# Remodelling a minibinder against a DUF1330 domain

A tyrosine on one of the target's β-strands marks this binding site, an expanse of sheet where nonpolar side chains lie beside several arginines. The target is a DUF1330 domain-containing protein from a Gemmatimonadota bacterium, and the binder is a 90-residue miniprotein. All structures and binding outcomes here come from computation, not experiment.

Target sequence: MAVYKMIRIRVHDRDRCATYTRAASAALARHGGELLYQNERDAATRILVVRFPDAASSWAHQGDPEVQQALSTARGSFTRDIVALEGGP

Starting binder: MALMSRKDLYELLIELYEAMIEIMEKRGIDPEEIKRLLEELKRAKENGEDDLELILKGFAIVFQFFAYVYDKNGGGPFFSNNFVLSFYRD

Predicted complex (target, then binder):
């Protein structure tokens, strides 16, 4: 059952946030994630919609060692608000 | 536990609804109902309202749009018993 995440990123430091964003995006493919929507790159507020095939894949992406290291390195460079929705049986 | 404020939730919804309208217009889908809900969300945010029912309805519609309209999966459930919502900030 698919999981959809609606993500708002408020960027405080563009370079550190970009490093995190690249790592998180690269990890999507490793965990079956797909980027369905993102607003324009230069906005200080970024809106993303991503889909994972199931909850386990979503959790594996969040727990991915490279994602977690990039998140730790980028701490303070952005705020991330996430709404996760899963539908169906 | 919800980590996002009511204002943060309205702001996210407003951004998502603007995105949905843009996609609908590009695809020739009538956005009138989504535009009406967008105005309702903007009023609720400006007035500082704490309307949980509107917020939950708002996210259910976003889910239907991306899961069934945008993704072209079609015919999927809109109803709340088919959704699990989680809100967090990090």
């Amino acid at each position: 059952m698919a999981v959809y995440k609606m993500i708002r990123i408020r960027v405080h430091d563009r370079d550190r946030c970009a490093t995190y964003t690249r790592a998180a995006s690269a990890a999507l493919a490793r965990h079956g994630g797909e980027l369905l929507y993102q607003n324009e790159r230069d906005a200080a507020t970024r809106i993303l919609v991503v889909r994972f095939p199931d909850a386990a894949s979503s959790w594996a992406h969040q727990g991915d060692p490279e994602v977690q290291q990039a998140l730790s390195t980028a701490r303070g460079s952005f705020t991330r608000d996430i709404v996760a929705l899963e539908g169906g049986p | 536990m919800a980590l996002m404020s009511r204002k943060d939730l309205y702001e996210l919804l407003i951004e998502l609804y603007e995105a949905m309208i843009e996609i609908m217009e590009k695809r020739g889908i009538d956005p009138e109902e989504i535009k009406r809900l967008l105005e309702e969300l903007k009023r609720a945010k400006e007035n500082g309202e704490d309307d949980l029912e509107l917020i939950l309805k708002g996210f259910a519609i976003v889910f239907q749009f991306f899961a069934y309209v945008y993704d072209k999966n079609g015919g999927g459930p809109f109803f709340s018993n088919n959704f699990v919502l989680s809100f967090y900030r990090d």

In the starting model, the binder's first and third helices rest on the target's sheet, while its C-terminal strand pairs antiparallel with the target strand running from R80 to E86. Each trial changes the working design, the best binder so far, and is compared with it.

## 1. L12Y

The binder's L12, in the first helix, rests against target V83. In a word, the prediction for L12Y is worse. The variant cannot be placed reliably on the target, so its contacts are unknown. A rigid aromatic ring may be too bulky for this space. The change is discarded.

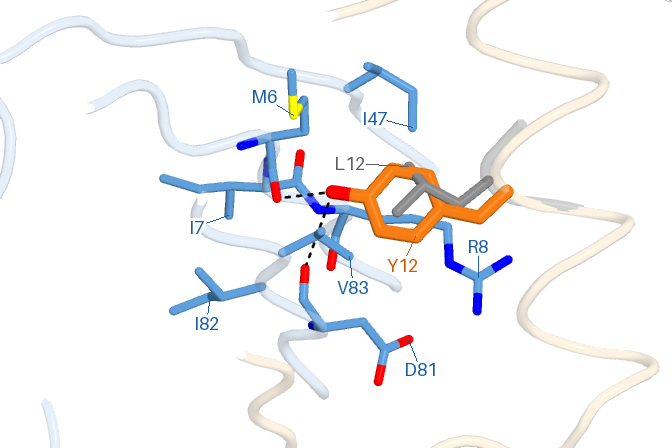
L12Y near target M6, R8, I47 and V83, with the old side chain gray, the new one orange and target residues blue. Only one of the repeated predictions is pictured each time, with dashes for its possible hydrogen bonds; the text goes by what most predictions agree on, which may be fewer bonds.

## 2. E22R

E22, further along the binder's first helix, only grazes target Y37. Engineered into the working design, E22R is predicted to loosen binding. No dependable binding arrangement emerges, and so slight an original contact explains little. Added positive charge may be unwelcome at this arginine-bearing site. E22 stays.

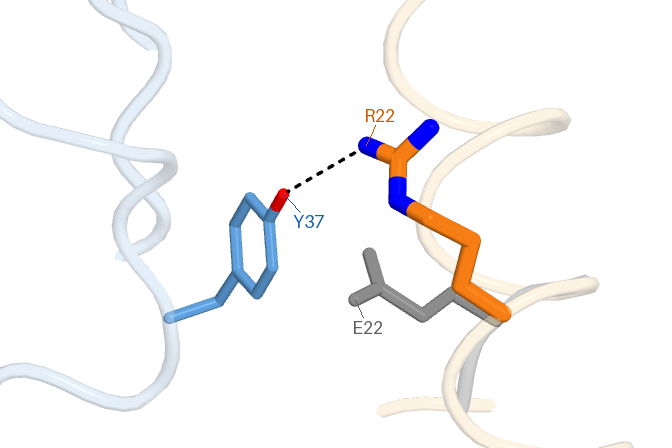
E22R beside target Y37.

## 3. L12R and V84S

The binder's L12 contacts target V83, while its strand residue V84 forms a backbone hydrogen bond with target E86. Against the target, the double variant is predicted to perform worse than the working design. Its placement is uncertain. Arginine would bring charge to a nonpolar contact near target R8, and serine favors strands less than valine does, but the two effects cannot be separated. Neither change is kept.

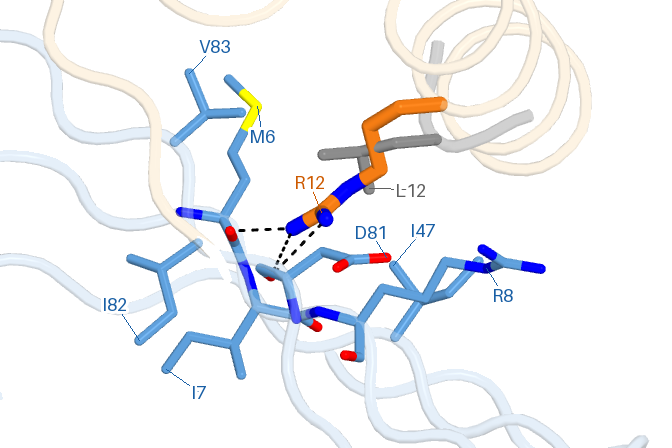
L12R near target M6, R8, D81 and V83.

## 4. R89W

R89, on the binder's strand, touches target T79 and forms a salt bridge with target D81, although it also lies near the like charges of target R8 and R10. According to the model, R89W likely diminishes binding. The complex is too uncertain to reveal new contacts. Losing the salt bridge and adding a large ring may outweigh any relief from repulsion. R89 stays.

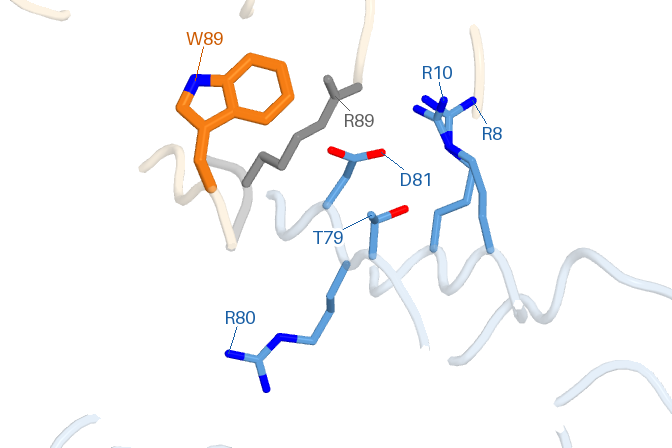
R89W among target R8, R10, T79 and D81.

## 5. N82S

N82, in the loop before the binder's strand, makes a backbone hydrogen bond with target G88. Summed up in a word, the predicted effect of N82S is neutral. Serine gives up that bond and only brushes target E86 and G87, while binder D71 adds packing against target R51. The bond at this end of the strand pairing appears dispensable. The working design is unchanged.

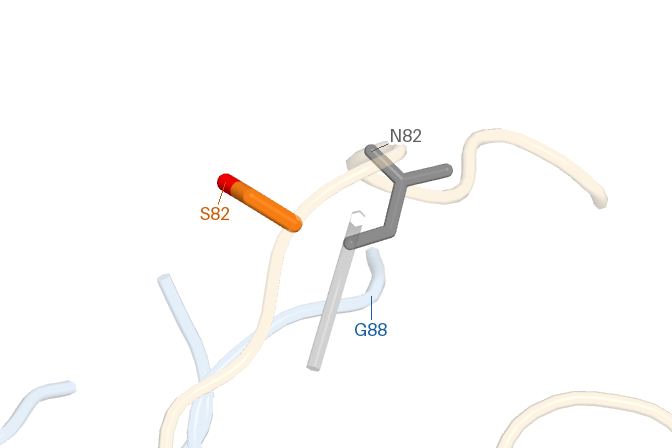
N82S beside target G88.

## 6. L12I and F63Y

The binder's L12 meets target V83, and F63, in its third helix, lies against target Y4, L85 and G87. Introduced together, L12I and F63Y are predicted to tighten binding. I12 touches target R8 as well as V83, while Y63 keeps the phenylalanine's partners. Binder E15 and E18 gain salt bridges with target R41, and binder F59 reaches target L85. Isoleucine's branching may seat the first helix better, although this trial alone cannot assign credit. Both changes are carried forward.

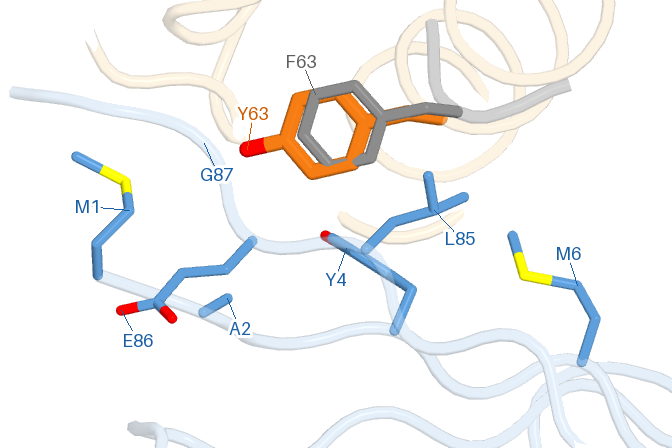
F63Y near target Y4, M6, L85 and G87.

## 7. F66V and Y88F

F66, in the binder's third helix, now contacts target Y4 and V49. Binder Y88 lies against target I82 and hydrogen-bonds with it, backbone to backbone. The variant with F66V and Y88F is expected to bind far worse than the working design. The model finds no trustworthy placement. Valine probably leaves a gap where the ring sat, but the loss of the tyrosine hydroxyl may also matter. Both changes are dropped.

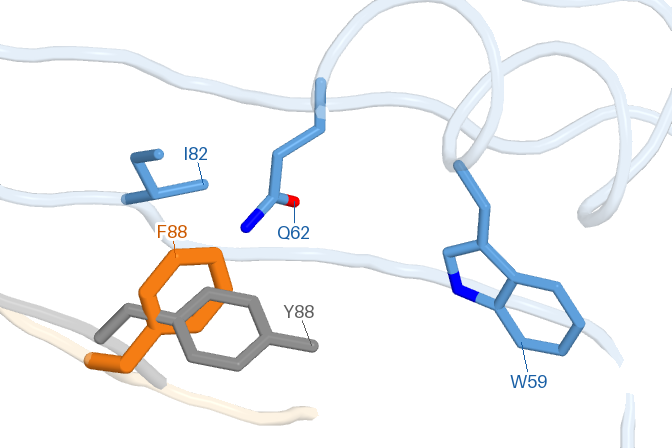
Y88F near target W59, Q62 and I82.

## 8. Y63F

The binder's Y63 rests on target Y4, L85 and G87, and this change restores the original phenylalanine. The model indicates that Y63F likely enhances binding. F63 now contacts target Y4, K5, M6, V49 and L85, suggesting that a ring without a hydroxyl settles better into this largely nonpolar patch. Binder I12 gains target M6, while binder E15 exchanges its salt bridge with target R41 for a hydrogen bond to target N39.

The reversion is kept. The working design now differs from the start only by L12I, which isolates that change as a predicted gain.

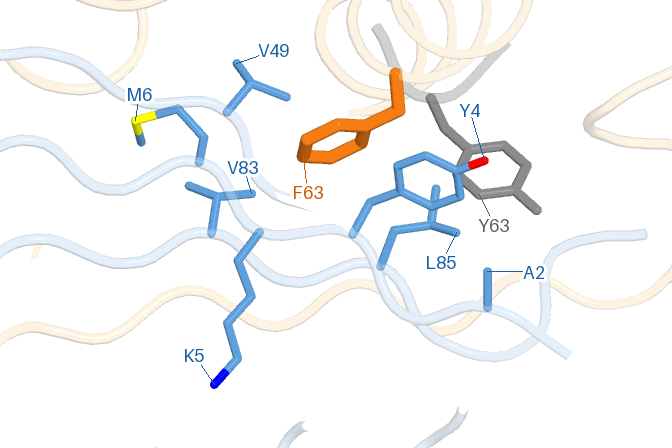
Y63F among target Y4, K5, M6, V49 and L85.

## 9. E18K

E18, in the binder's first helix, has no persistent target contact in the working design. In brief, the prediction for E18K is far worse. Lysine finds no lasting partner either, but the binder shifts: its D8 and E11 lose their salt bridges with target R8, and its M4 moves from target D81 to L36. Local contacts do not explain this. The charge reversal may weaken the helix's longer-range attraction to the target's arginines. E18 stays.

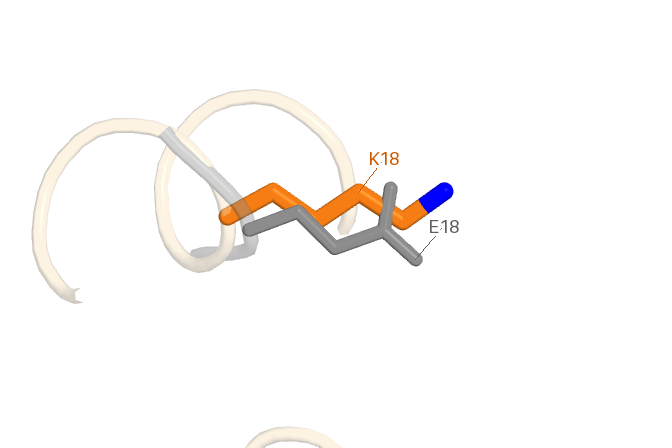
E18K, with the previous binder overlaid on the variant's pose and no target residue near enough to draw.

## 10. A19I

The binder's A19, in the first helix, sets its methyl group against target Y37. Built into the working design, A19I is predicted to strengthen binding. Isoleucine keeps the same partner and probably covers more of its ring. Binder I12 also gains target D81, binder L16 regains target M6, and the salt bridge to target R8 passes from binder D8 and E11 to E15. A19I is carried forward.

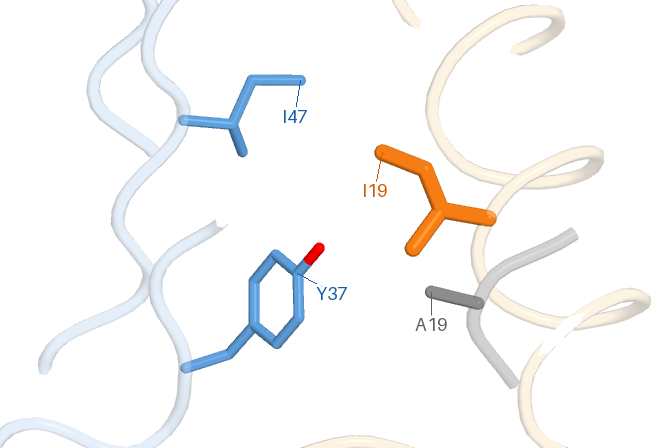
A19I near target Y37 and I47.

## 11. F83L

F83, in the loop leading into the binder's strand, contacts target L85 and G87. The F83L variant is predicted to perform better against the target than the working design. Leucine keeps both partners, while binder I23 and Y70 lose contact with target Y37 and L36, respectively. These contacts do not account for the gain, though a smaller nonpolar side chain may fit the loop more easily. F83L is kept.

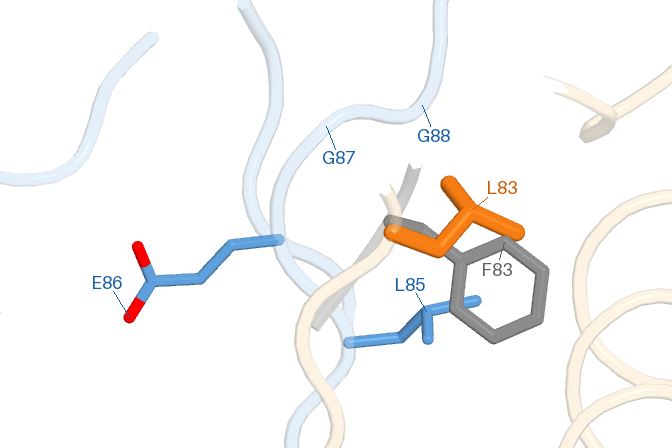
F83L beside target L85, E86, G87 and G88.

## 12. E15K

The binder's E15, in the first helix, now forms salt bridges with target R8 and R41 and leans on target I47. By the model's account, E15K likely diminishes binding greatly. The binder changes position, K15 ends up against target P89, and binder F59 leaves target V83. Lysine presumably turns attraction to the arginines into repulsion. E15 stays.

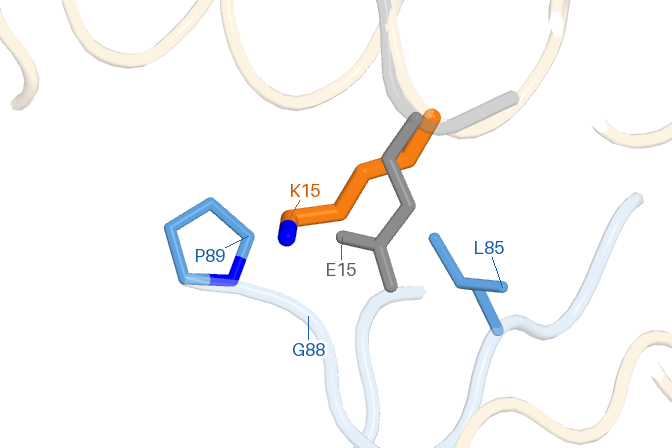
E15K near target L85, G88 and P89, with the previous binder overlaid on the variant's pose.

## 13. L16Y

L16, in the binder's first helix, sits against target M6 and I47. Put briefly, the computed outcome for L16Y is far worse. Tyrosine keeps those partners, reaches target V49 and hydrogen-bonds to the backbone of target I7 and L48. However, binder I12 loses target M6, and binder F63 loses target V49. The larger ring seems to win its contacts by crowding its neighbors. The change is discarded.

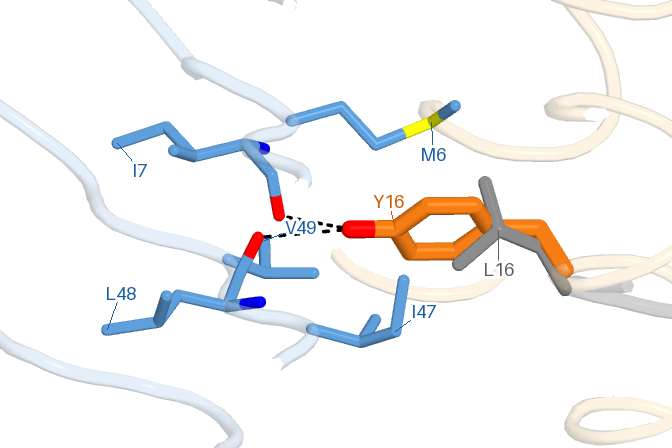
L16Y among target M6, I7, I47, L48 and V49.

## 14. M4L and A67L

M4, in the binder's N-terminal loop, touches target D81. A67, in its third helix, makes only glancing contact with target Y4, L36 and R51. Added to the working design, M4L and A67L are predicted to loosen binding sharply. L4 keeps target D81 and L67 presses against target M1 and Y4, but binder F63 loses target K5 and V49. Bulk at position 67 may prop the helix away from the sheet, although neither change is tested alone. Both are dropped.

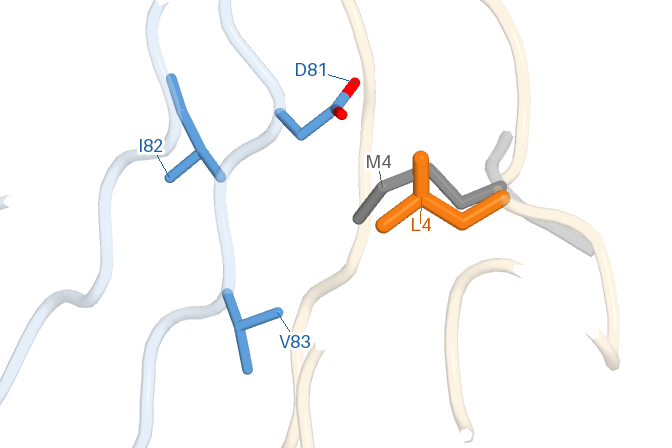
M4L near target D81, I82 and V83.

## 15. V84R

The binder's V84 pairs with target E86 through a backbone hydrogen bond. Against the target, the V84R variant is predicted to perform on par with the working design. Arginine keeps that bond, lies along E86 and forms a salt bridge with it. The ion pair may add little because it competes with water. The working design retains V84.

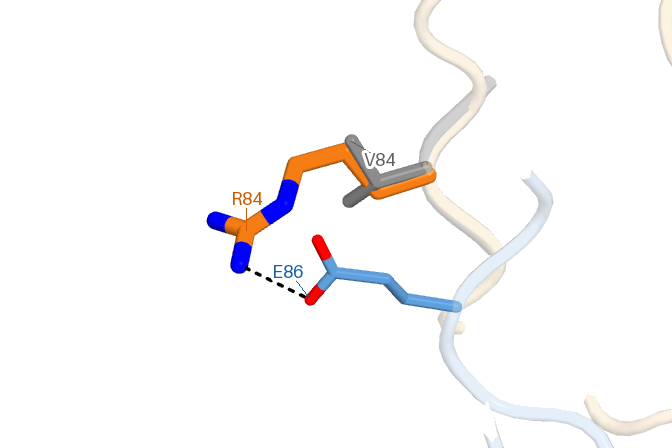
V84R beside target E86.

## 16. F87W

F87, on the binder's strand, lies against target V83. The model suggests that F87W likely has little effect on binding. Tryptophan touches the same valine and finds no new partner, so there seems to be room for a larger ring but no reward for it. F87 stays.

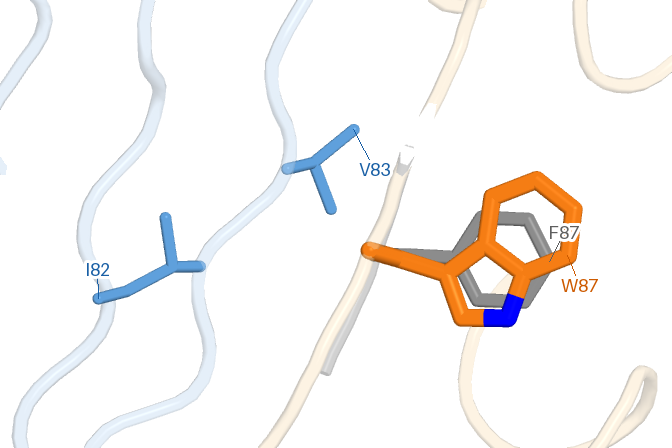
F87W near target I82 and V83.

## 17. F59N

The binder's F59, in the third helix, also covers target V83. In short, the prediction for F59N is far worse. Asparagine scarcely reaches the valine, and binder F63 gains contact with target V83 while losing V49. Binder I12 also loses target M6. A small polar side chain probably leaves a hole that the surrounding residues fill poorly. The change is discarded.

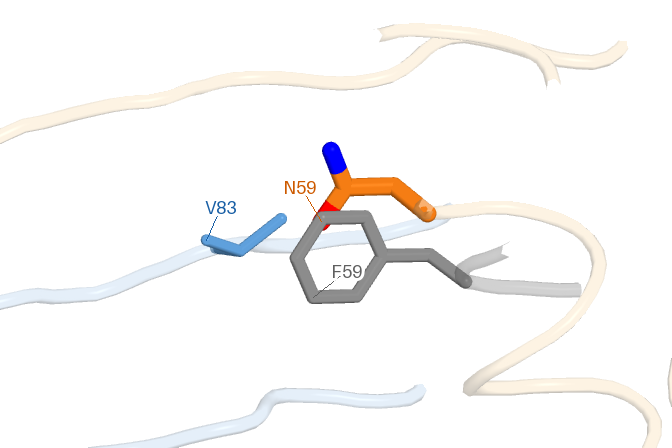
F59N beside target V83.

## The resulting design

The best design overall comes from trial 11 and carries L12I, A19I and F83L. It is predicted to bind far better than the starting binder, and its interface is modelled with confidence.

Final binder: MALMSRKDLYEILIELYEIMIEIMEKRGIDPEEIKRLLEELKRAKENGEDDLELILKGFAIVFQFFAYVYDKNGGGPFFSNNLVLSFYRD

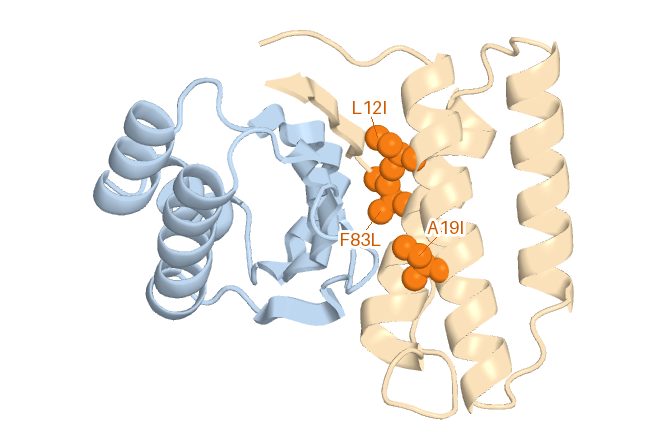
The final complex, with the target pale blue, the binder pale orange and side chains that differ from the start shown as orange spheres.

## What the predictions favor

The predictions favor closely fitted nonpolar side chains over target Y4, M6, Y37, I47, V49, V83 and L85. On the binder's first helix, this means isoleucine at 12 and 19 and leucine at 16. On the third, it means phenylalanine at 59 and 63, and probably at 66, which is changed only as part of a pair. Leucine is preferred to phenylalanine at loop position 83.

Acidic residues suit the first helix, particularly E15, which pairs with target R8 and R41. The binder's strand, from 84 to 90, holds the target's R80 to E86 segment through backbone hydrogen bonds, with binder R89 and D90 forming salt bridges to target D81 and R80. Binder positions 82, 84 and 87 tolerate serine, arginine and tryptophan, respectively, without predicted gain.

The models argue against positive charge at binder positions 15, 18 and 22, tyrosine at 12, 16 and 63, a small polar residue at 59, and tryptophan at 89. Added contacts are no guarantee of better predicted binding, especially when they displace the packing around target M6 and V49.